# Reading a nanobody's interface with MazF

The surface this nanobody covers on the mRNA interferase MazF from Glycomyces combines a hydrophobic helix face with neighbouring strands and loops, dotted with charged side chains. None of these binders has been made or assayed; their structures and binding effects are all predictions.

Target sequence: MSPEGSKSEQRLLKRGEVYMHTPTGKRVVVLSDDRFNAATHTGRVLVAPLGRRPGPSSVPCGDQDPVGGFVHVAELGQATVGSLADCACMLSGRTMEHLNRALVTLFDLPY

Starting nanobody: EVQLVESGGGLVQAGGSLRLFCAASGFTTGVYIMAWLRQAPGKRREWVAMIVDPRITLYADSVKDRFTISRDNAKNTVSLQMNSLKPEDTAIYFCAALSIPEGGSRKREIHWGQGTQVTVSS

Predicted structure:
């Protein structure tokens, strides 16, 4: 049995953490930074889903990531804090740098 | 609705500095990615700088270390400090905001300002 319980009443969502997004059943990566997440008055944070296949503006998880797949930056959206289940892991700094660069492509994508 | 109004453009000599401002209004909720883009005569619009709320800044290689994007959320303004200007920086500069829909919708909107002319003379 885990001694931690993990039932903290105030979760601190951190950039790069991977959560289960309950409404969609998909894993998502938090992209908004820690200060924004802690102070959000709307209760929303910025996320991008993880998928099994590459897509537009997708970023592959690398060998140092605890999960595989592709972060789909083109599907960037918002999620409420309460819709994010327990944190599964944290993406590497290298993968997050690639995500930063992929964000630029959003201004060139048709939507 | 969302409106973006740029200011601060003008004529400046090479090596000089200029600061652009973008006043945003009409944001209701959510997270917006703000950016500066530019378009020189006869060229495609190109990305210059981006700020992802609140502290992640990205720059095109051609302006890195010369330009600084910053954001004042209390005043809903984004600025672009441009130092060491070159004639190649001559362009219409546009402020843009990308709205991020809740729930992962693929419908995103890019909002554009009218643009402000920057002319760098030799």
């Amino acid at each position: 049995m885990s001694p931690e319980g993990s039932k903290s009443e105030q979760r601190l969502l951190k950039r790069g953490e991977v959560y289960m997004h309950t409404p969609t059943g998909k894993r998502v990566v938090v992209l908004s930074d820690d200060r924004f997440n802690a102070a959000t008055h709307t209760g929303r944070v910025l996320v991008a889903p993880l998928g099994r296949r590459p897509g537009p503006s997708s970023v592959p998880c690398g060998d140092q990531d605890p999960v595989g797949g592709f972060v789909h930056v083109a599907e960037l959206g918002q999620a409420t804090v309460g819709s994010l289940a327990d944190c599964a892991c944290m993406l590497s700094g290298r993968t997050m740098e690639h995500l930063n660069r992929a964000l630029v492509t959003l201004f060139d994508l048709p939507y | 609705e969302v409106q973006l109004v740029e200011s601060g453009g003008g004529l400046v000599q090479a090596g000089g500095s200029l600061r652009l401002f973008c006043a945003a209004s009409g944001f209701t909720t959510g997270v917006y990615i703000m950016a500066w883009l530019r378009q020189a005569p006869g060229k495609r619009r190109e990305w210059v700088a981006m700020i992802v709320d609140p502290r992640i800044t990205l720059y095109a290689d051609s302006v890195k270390d010369r330009f600084t994007i910053s954001r004042d959320n209390a005043k809903n303004t984004v600025s672009l400090q441009m130092n060491s200007l070159k004639p190649e920086d001559t362009a219409i500069y546009f402020c843009a905001a990308l709205s991020i829909p809740e729930g992962g919708s693929r419908k995103r909107e890019i909002h554009w300002g009218q643009g402000t002319q920057v002319t760098v003379s030799s």

Numbering runs sequentially along each chain and follows no antibody scheme. Each candidate is built from, and compared with, the incumbent, meaning the best design so far.

## L98Y and R108I

Q: In the binder's CDR3, L98 rests against target L106 and F107, while R108 hydrogen-bonds to the backbone of target A74. What do L98Y and R108I do together?

A: Computed binding goes down sharply, and the start remains the incumbent. No reliable bound structure emerges, so neither change can be singled out.

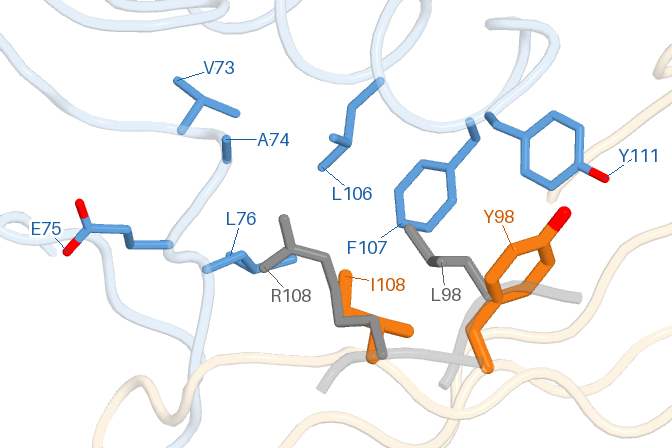
L98Y and R108I near target A74, L106 and F107, with old side chains gray, new ones orange and target residues blue. Each close-up shows one of several predicted models, with close polar atoms joined by dashes; the text counts only contacts that most of the models share.

## I110F

Q: Binder I110, also in CDR3, touches target F107. How does the aromatic replacement I110F fare?

A: It is predicted to be harmless, but no better, and is not kept. The ring reaches target L106 as well as F107, while binder L98 loses L106, so the effects may cancel.

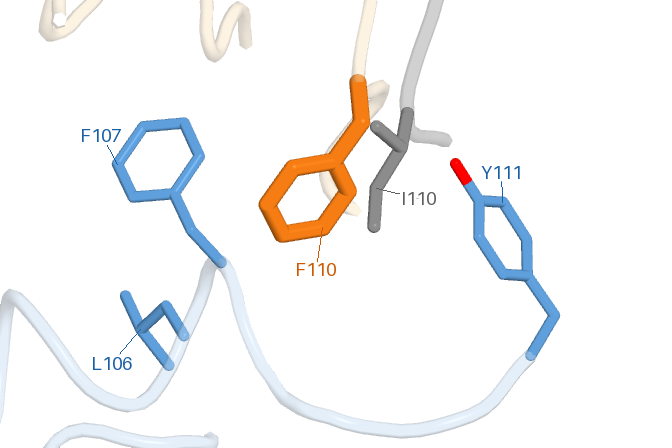
I110F beside target L106, F107 and Y111.

## I56F and I110V

Q: Binder I56 in CDR2 lies against target R15, and binder I110 against target F107. What follows from I56F with I110V?

A: The candidate ranks about level, and the incumbent stays. Binder F56 adds target L103, V110 trades target F107 for Y111, and packing with target L46 and R44 is reduced elsewhere. Gains plausibly offset losses.

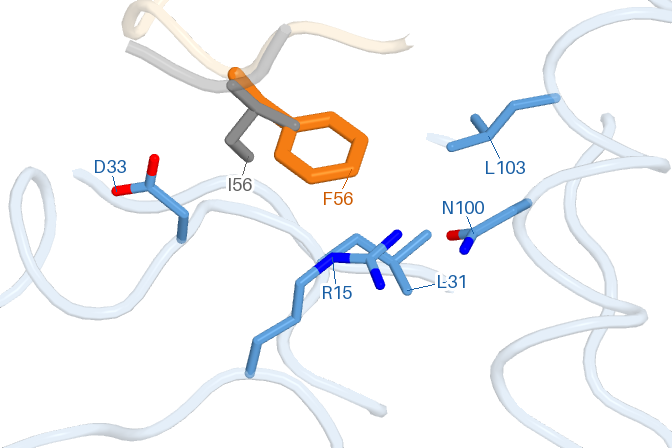
I56F near target R15 and L103, with the old binder overlaid on the new pose.

## V52L

Q: Binder V52 in CDR2 only grazes target L46 and L103. What does the extra carbon of V52L do?

A: Computed binding goes up, and V52L is carried forward. Leucine settles against target L46, probably bridging a hydrophobic gap that valine leaves open. Nearby, binder L58 picks up target L103.

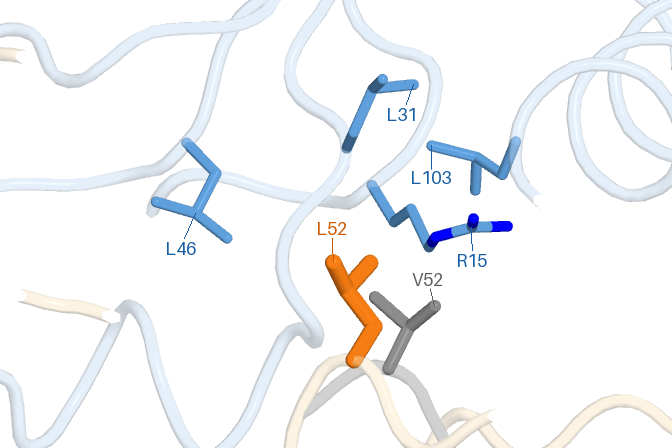
V52L among target L31, L46 and L103.

## R55S

Q: Binder R55 in CDR2 touches target D33 and R35, placing two positive charges close together. Does R55S matter?

A: The prediction hardly moves, so arginine stays. Serine removes the like-charge pairing and hydrogen-bonds to target D33, but giving up arginine's packing may cost about as much.

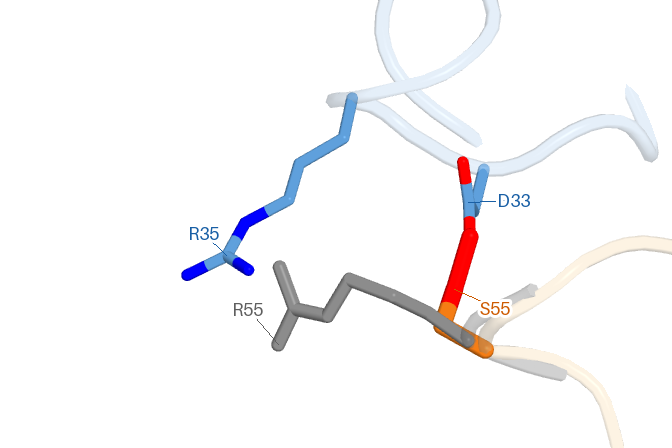
R55S next to target D33 and R35.

## I110W

Q: Binder I110 now contacts target F107 and Y111. Where does I110W rank?

A: Far lower, and it is dropped. Tryptophan touches target L106, F107 and P110, yet binder positions 98, 108 and 110 all lose target Y111. Since phenylalanine is tolerated here, the larger double ring probably crowds its neighbours.

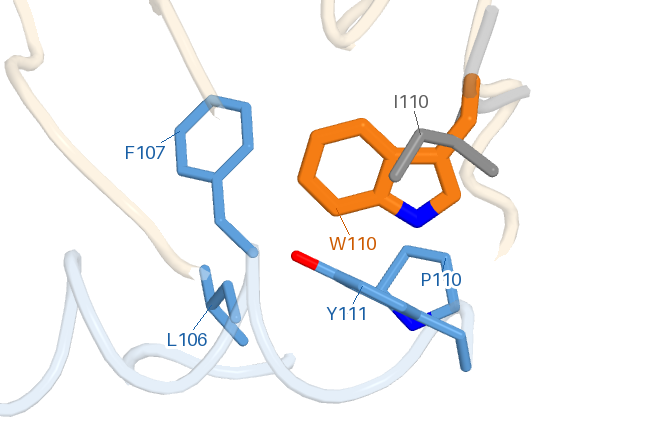
I110W with target L106, F107, P110 and Y111.

## G103F

Q: Binder G103 in CDR3 makes a backbone-to-backbone hydrogen bond with target Q78. What happens when G103F gives it a side chain?

A: The change is predicted to boost binding and joins the incumbent. The backbone bond survives, and the ring nestles among target H21, V28, V47, P49 and G77. It likely buries a largely nonpolar patch that glycine cannot cover.

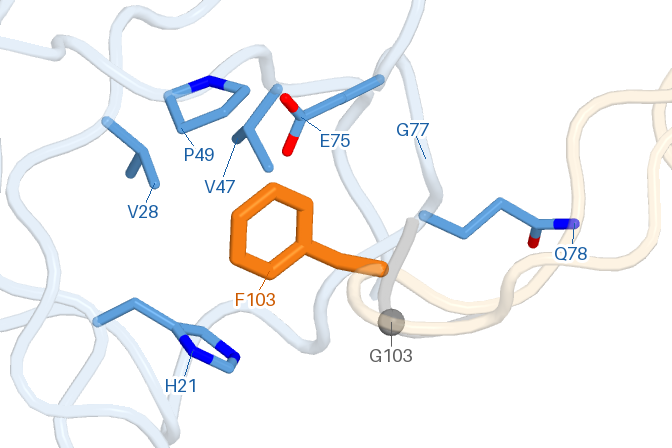
G103F amid target H21, V28, V47, P49, G77 and Q78.

## I110V

Q: Binder I110 still meets target F107 and Y111. What does I110V do on its own?

A: Computed binding holds steady, and isoleucine is retained. Valine keeps target Y111 and lets go of F107, suggesting that this particular contact with F107 contributes little.

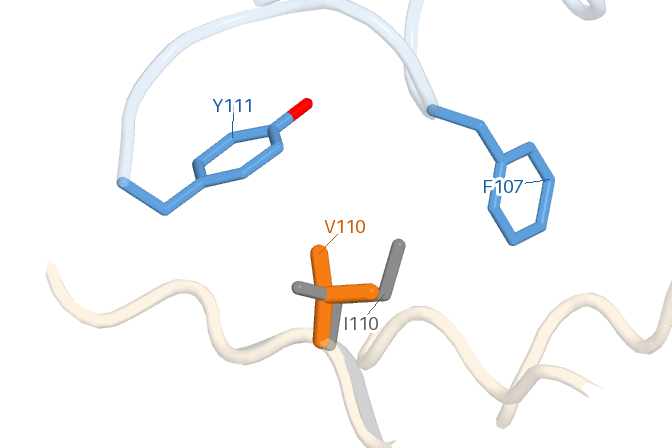
I110V beside target F107 and Y111.

## D53T

Q: Binder D53 in CDR2 leans on target F36, close to the similarly charged target D33. How does D53T compare?

A: It comes out ahead in the prediction and is kept. Threonine preserves the contact with target F36 and hydrogen-bonds to D33. The likely benefit is that a repulsion becomes an attraction without sacrificing packing.

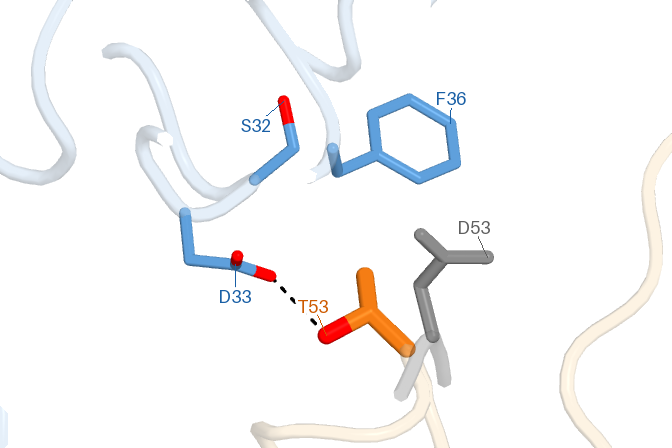
D53T near target S32, D33 and F36.

## V31N

Q: Binder V31 in CDR1 sits against target Q78. What is the effect of the polar change V31N?

A: The two designs rank about equally, and valine stays. Asparagine only brushes target Q78, so the packing it gives up appears to be of minor importance.

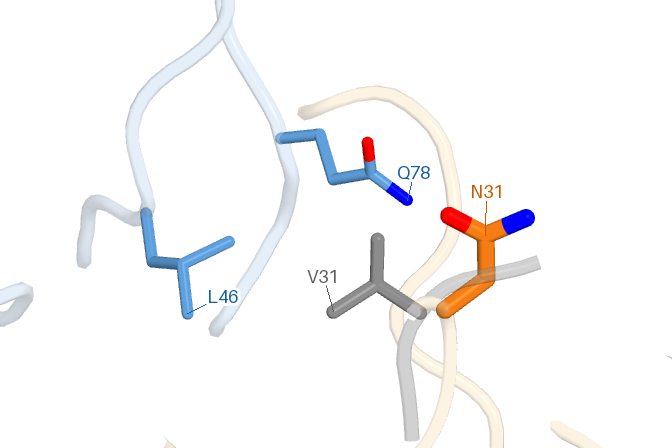
V31N with target L46 and Q78.

## I100N and F103R

Q: Binder I100 in CDR3 contacts target L46, L76, G77 and Q78, while binder F103 covers the patch around target V47. What comes of I100N with F103R?

A: Together they are predicted to diminish binding greatly, and both are discarded. The asparagine scarcely reaches target L76, the arginine finds no stable partner, and the binder shifts, losing backbone hydrogen bonds to target Q78. Removing hydrophobic anchors probably unseats the loop, though each change's share is unknown.

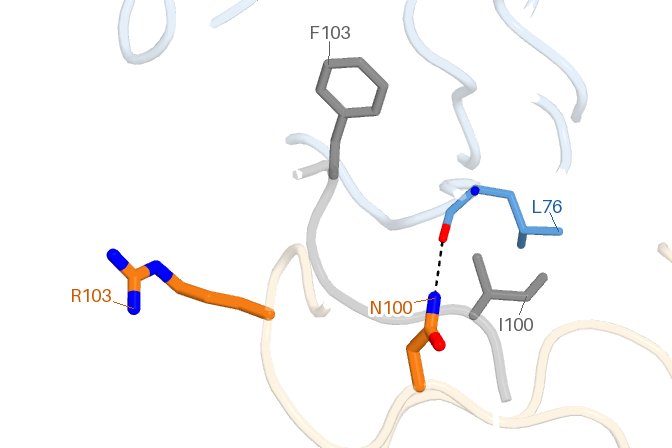
I100N and F103R near target L76, with the old binder overlaid on the new pose.

## L98R and S99E

Q: Binder L98 touches target L106, F107 and Y111, whereas its CDR3 neighbour S99 has no lasting target contact. What if L98R and S99E make both charged?

A: This candidate ranks higher and becomes the incumbent. Binder R98 hydrogen-bonds to the backbone of target L106 and forms a salt bridge with target D108, while binder E99 remains without a steady target partner. The contacts point to arginine, but the paired changes cannot establish that.

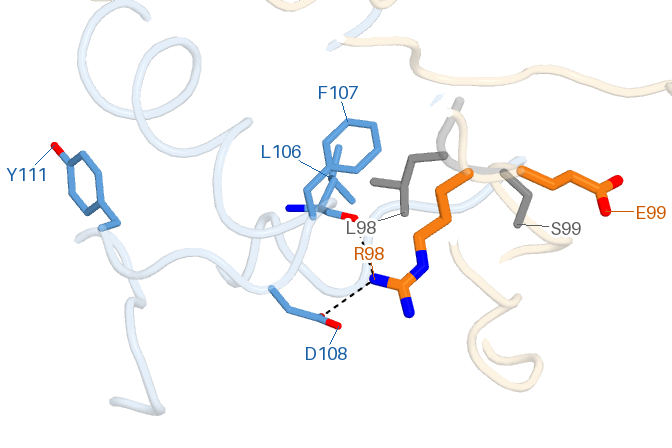
L98R and S99E near target L106, F107 and D108.

## R98L

Q: Binder R98 engages target L106 and D108. What happens if R98L restores leucine while binder E99 remains?

A: Computed binding goes down, so arginine stays. Leucine lies against target L106 and F107 again but can make neither polar interaction. This isolates a contribution from arginine, whose charged tip seems to suit the end of the target helix. The value of S99E stays unresolved.

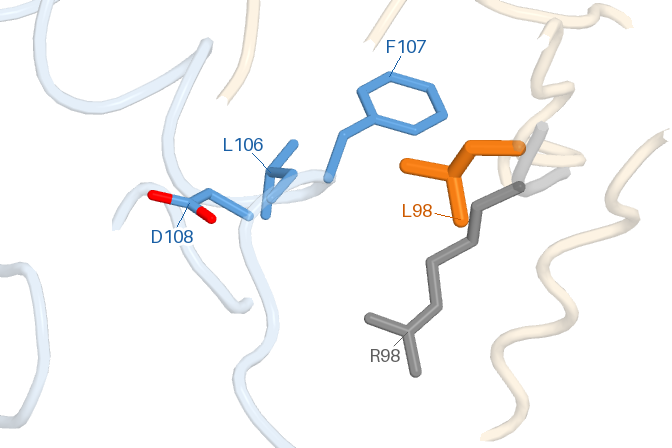
R98L beside target L106, F107 and D108.

## I100Y

Q: Binder I100 now touches target L76, G77 and L106, with its backbone bonded to target Q78. How does I100Y fare?

A: It comes out behind in the prediction and is set aside. Tyrosine keeps the backbone bond and target L76, but exchanges G77 and L106 for L46. A long, flat ring may fit less well than a compact, branched chain.

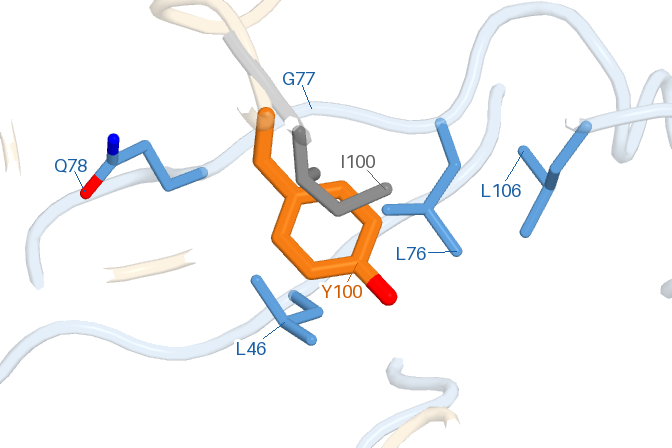
I100Y among target L46, L76, G77, Q78 and L106.

## I100E

Q: With binder I100 still against target L76, G77 and L106, what does I100E do?

A: It is predicted to be very harmful, and isoleucine remains. Glutamate has the same target partners as tyrosine, L46, L76 and Q78. Its larger penalty probably reflects the cost of stripping water from a charge placed among leucines.

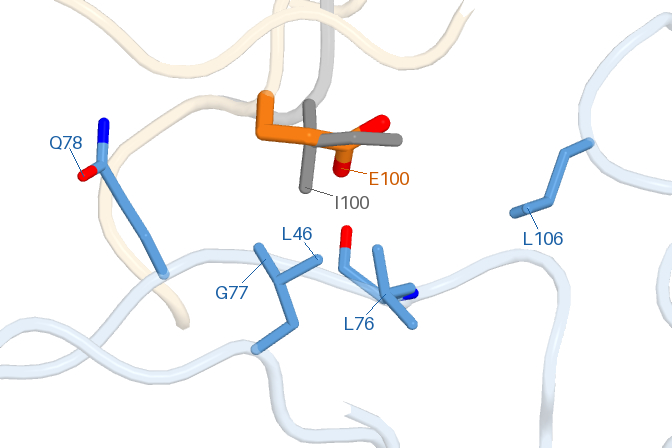
I100E among target L46, L76, G77, Q78 and L106.

## A35D

Q: Binder A35 in CDR1 presents its methyl group to target F107. Where does A35D leave the design?

A: Far behind the incumbent in the prediction, so alanine stays. The binder shifts, aspartate hydrogen-bonds to target Y111 instead of touching F107, and binder W47 loses target V104. A carboxylate is probably too costly to bury against this helix face.

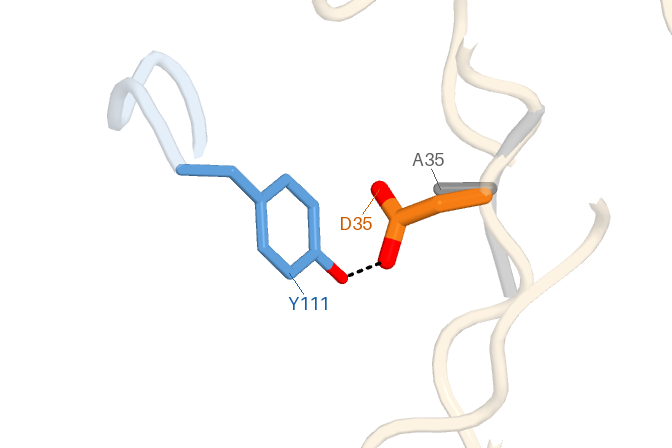
A35D near target Y111, with the old binder overlaid on the new pose.

## I33F

Q: Binder I33 in CDR1 meets target L103, L106 and F107. What does I33F bring?

A: The candidate ranks lower and is not kept. Phenylalanine touches the same residues, but binder R98 loses its salt bridge to target D108, and binder T57 its backbone hydrogen bond to target N100. The added bulk may disturb interactions beyond its own site.

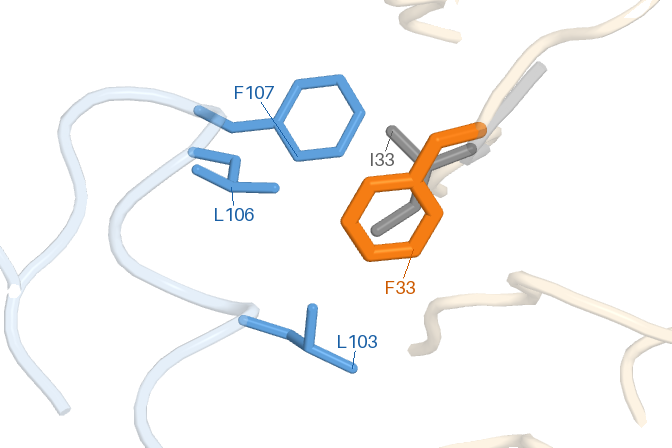
I33F against target L103, L106 and F107.

## The resulting design and what MazF asks of a binder

The best design of the series carries V52L, D53T, L98R, S99E and G103F, and its computed binding is far above that of the start.

Final nanobody: EVQLVESGGGLVQAGGSLRLFCAASGFTTGVYIMAWLRQAPGKRREWVAMILTPRITLYADSVKDRFTISRDNAKNTVSLQMNSLKPEDTAIYFCAAREIPEFGSRKREIHWGQGTQVTVSS

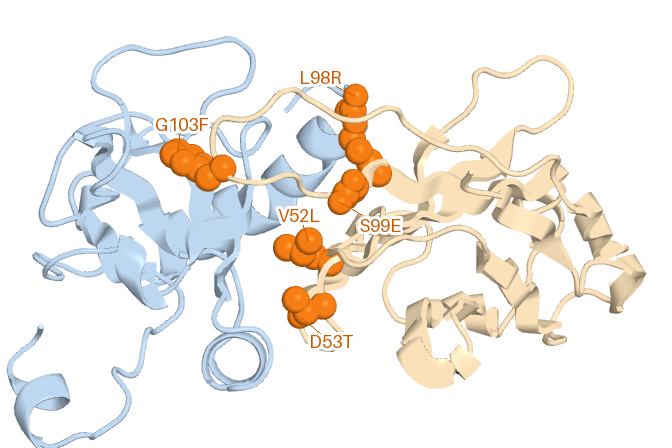
The whole final complex, with the target pale blue, the binder pale orange and side chains that differ from the start as orange spheres.

The predictions favor a closely fitted nonpolar surface over target L103, V104, L106 and F107. Binder I33 and A35 suit it, accompanied by W47, M50 and A96, which are not varied here. At the end of that helix, arginine at binder position 98 is preferred to leucine and reaches target D108.

Across the strands and loops, they favor leucine at binder position 52 against target L46, a branched hydrophobic residue at binder position 100 against target L76, and an aromatic ring at binder position 103 beside target V47 and P49, with CDR3's backbone bonds to target Q78 intact. Near target D33, binder position 53 does better with a neutral hydrogen-bond donor than with an acid.

Binder positions 31, 55 and 110 allow some variation. The predictions argue against negative charge at binder positions 35 and 100, aromatic bulk at 33 and 100, and a side chain as large as tryptophan at 110.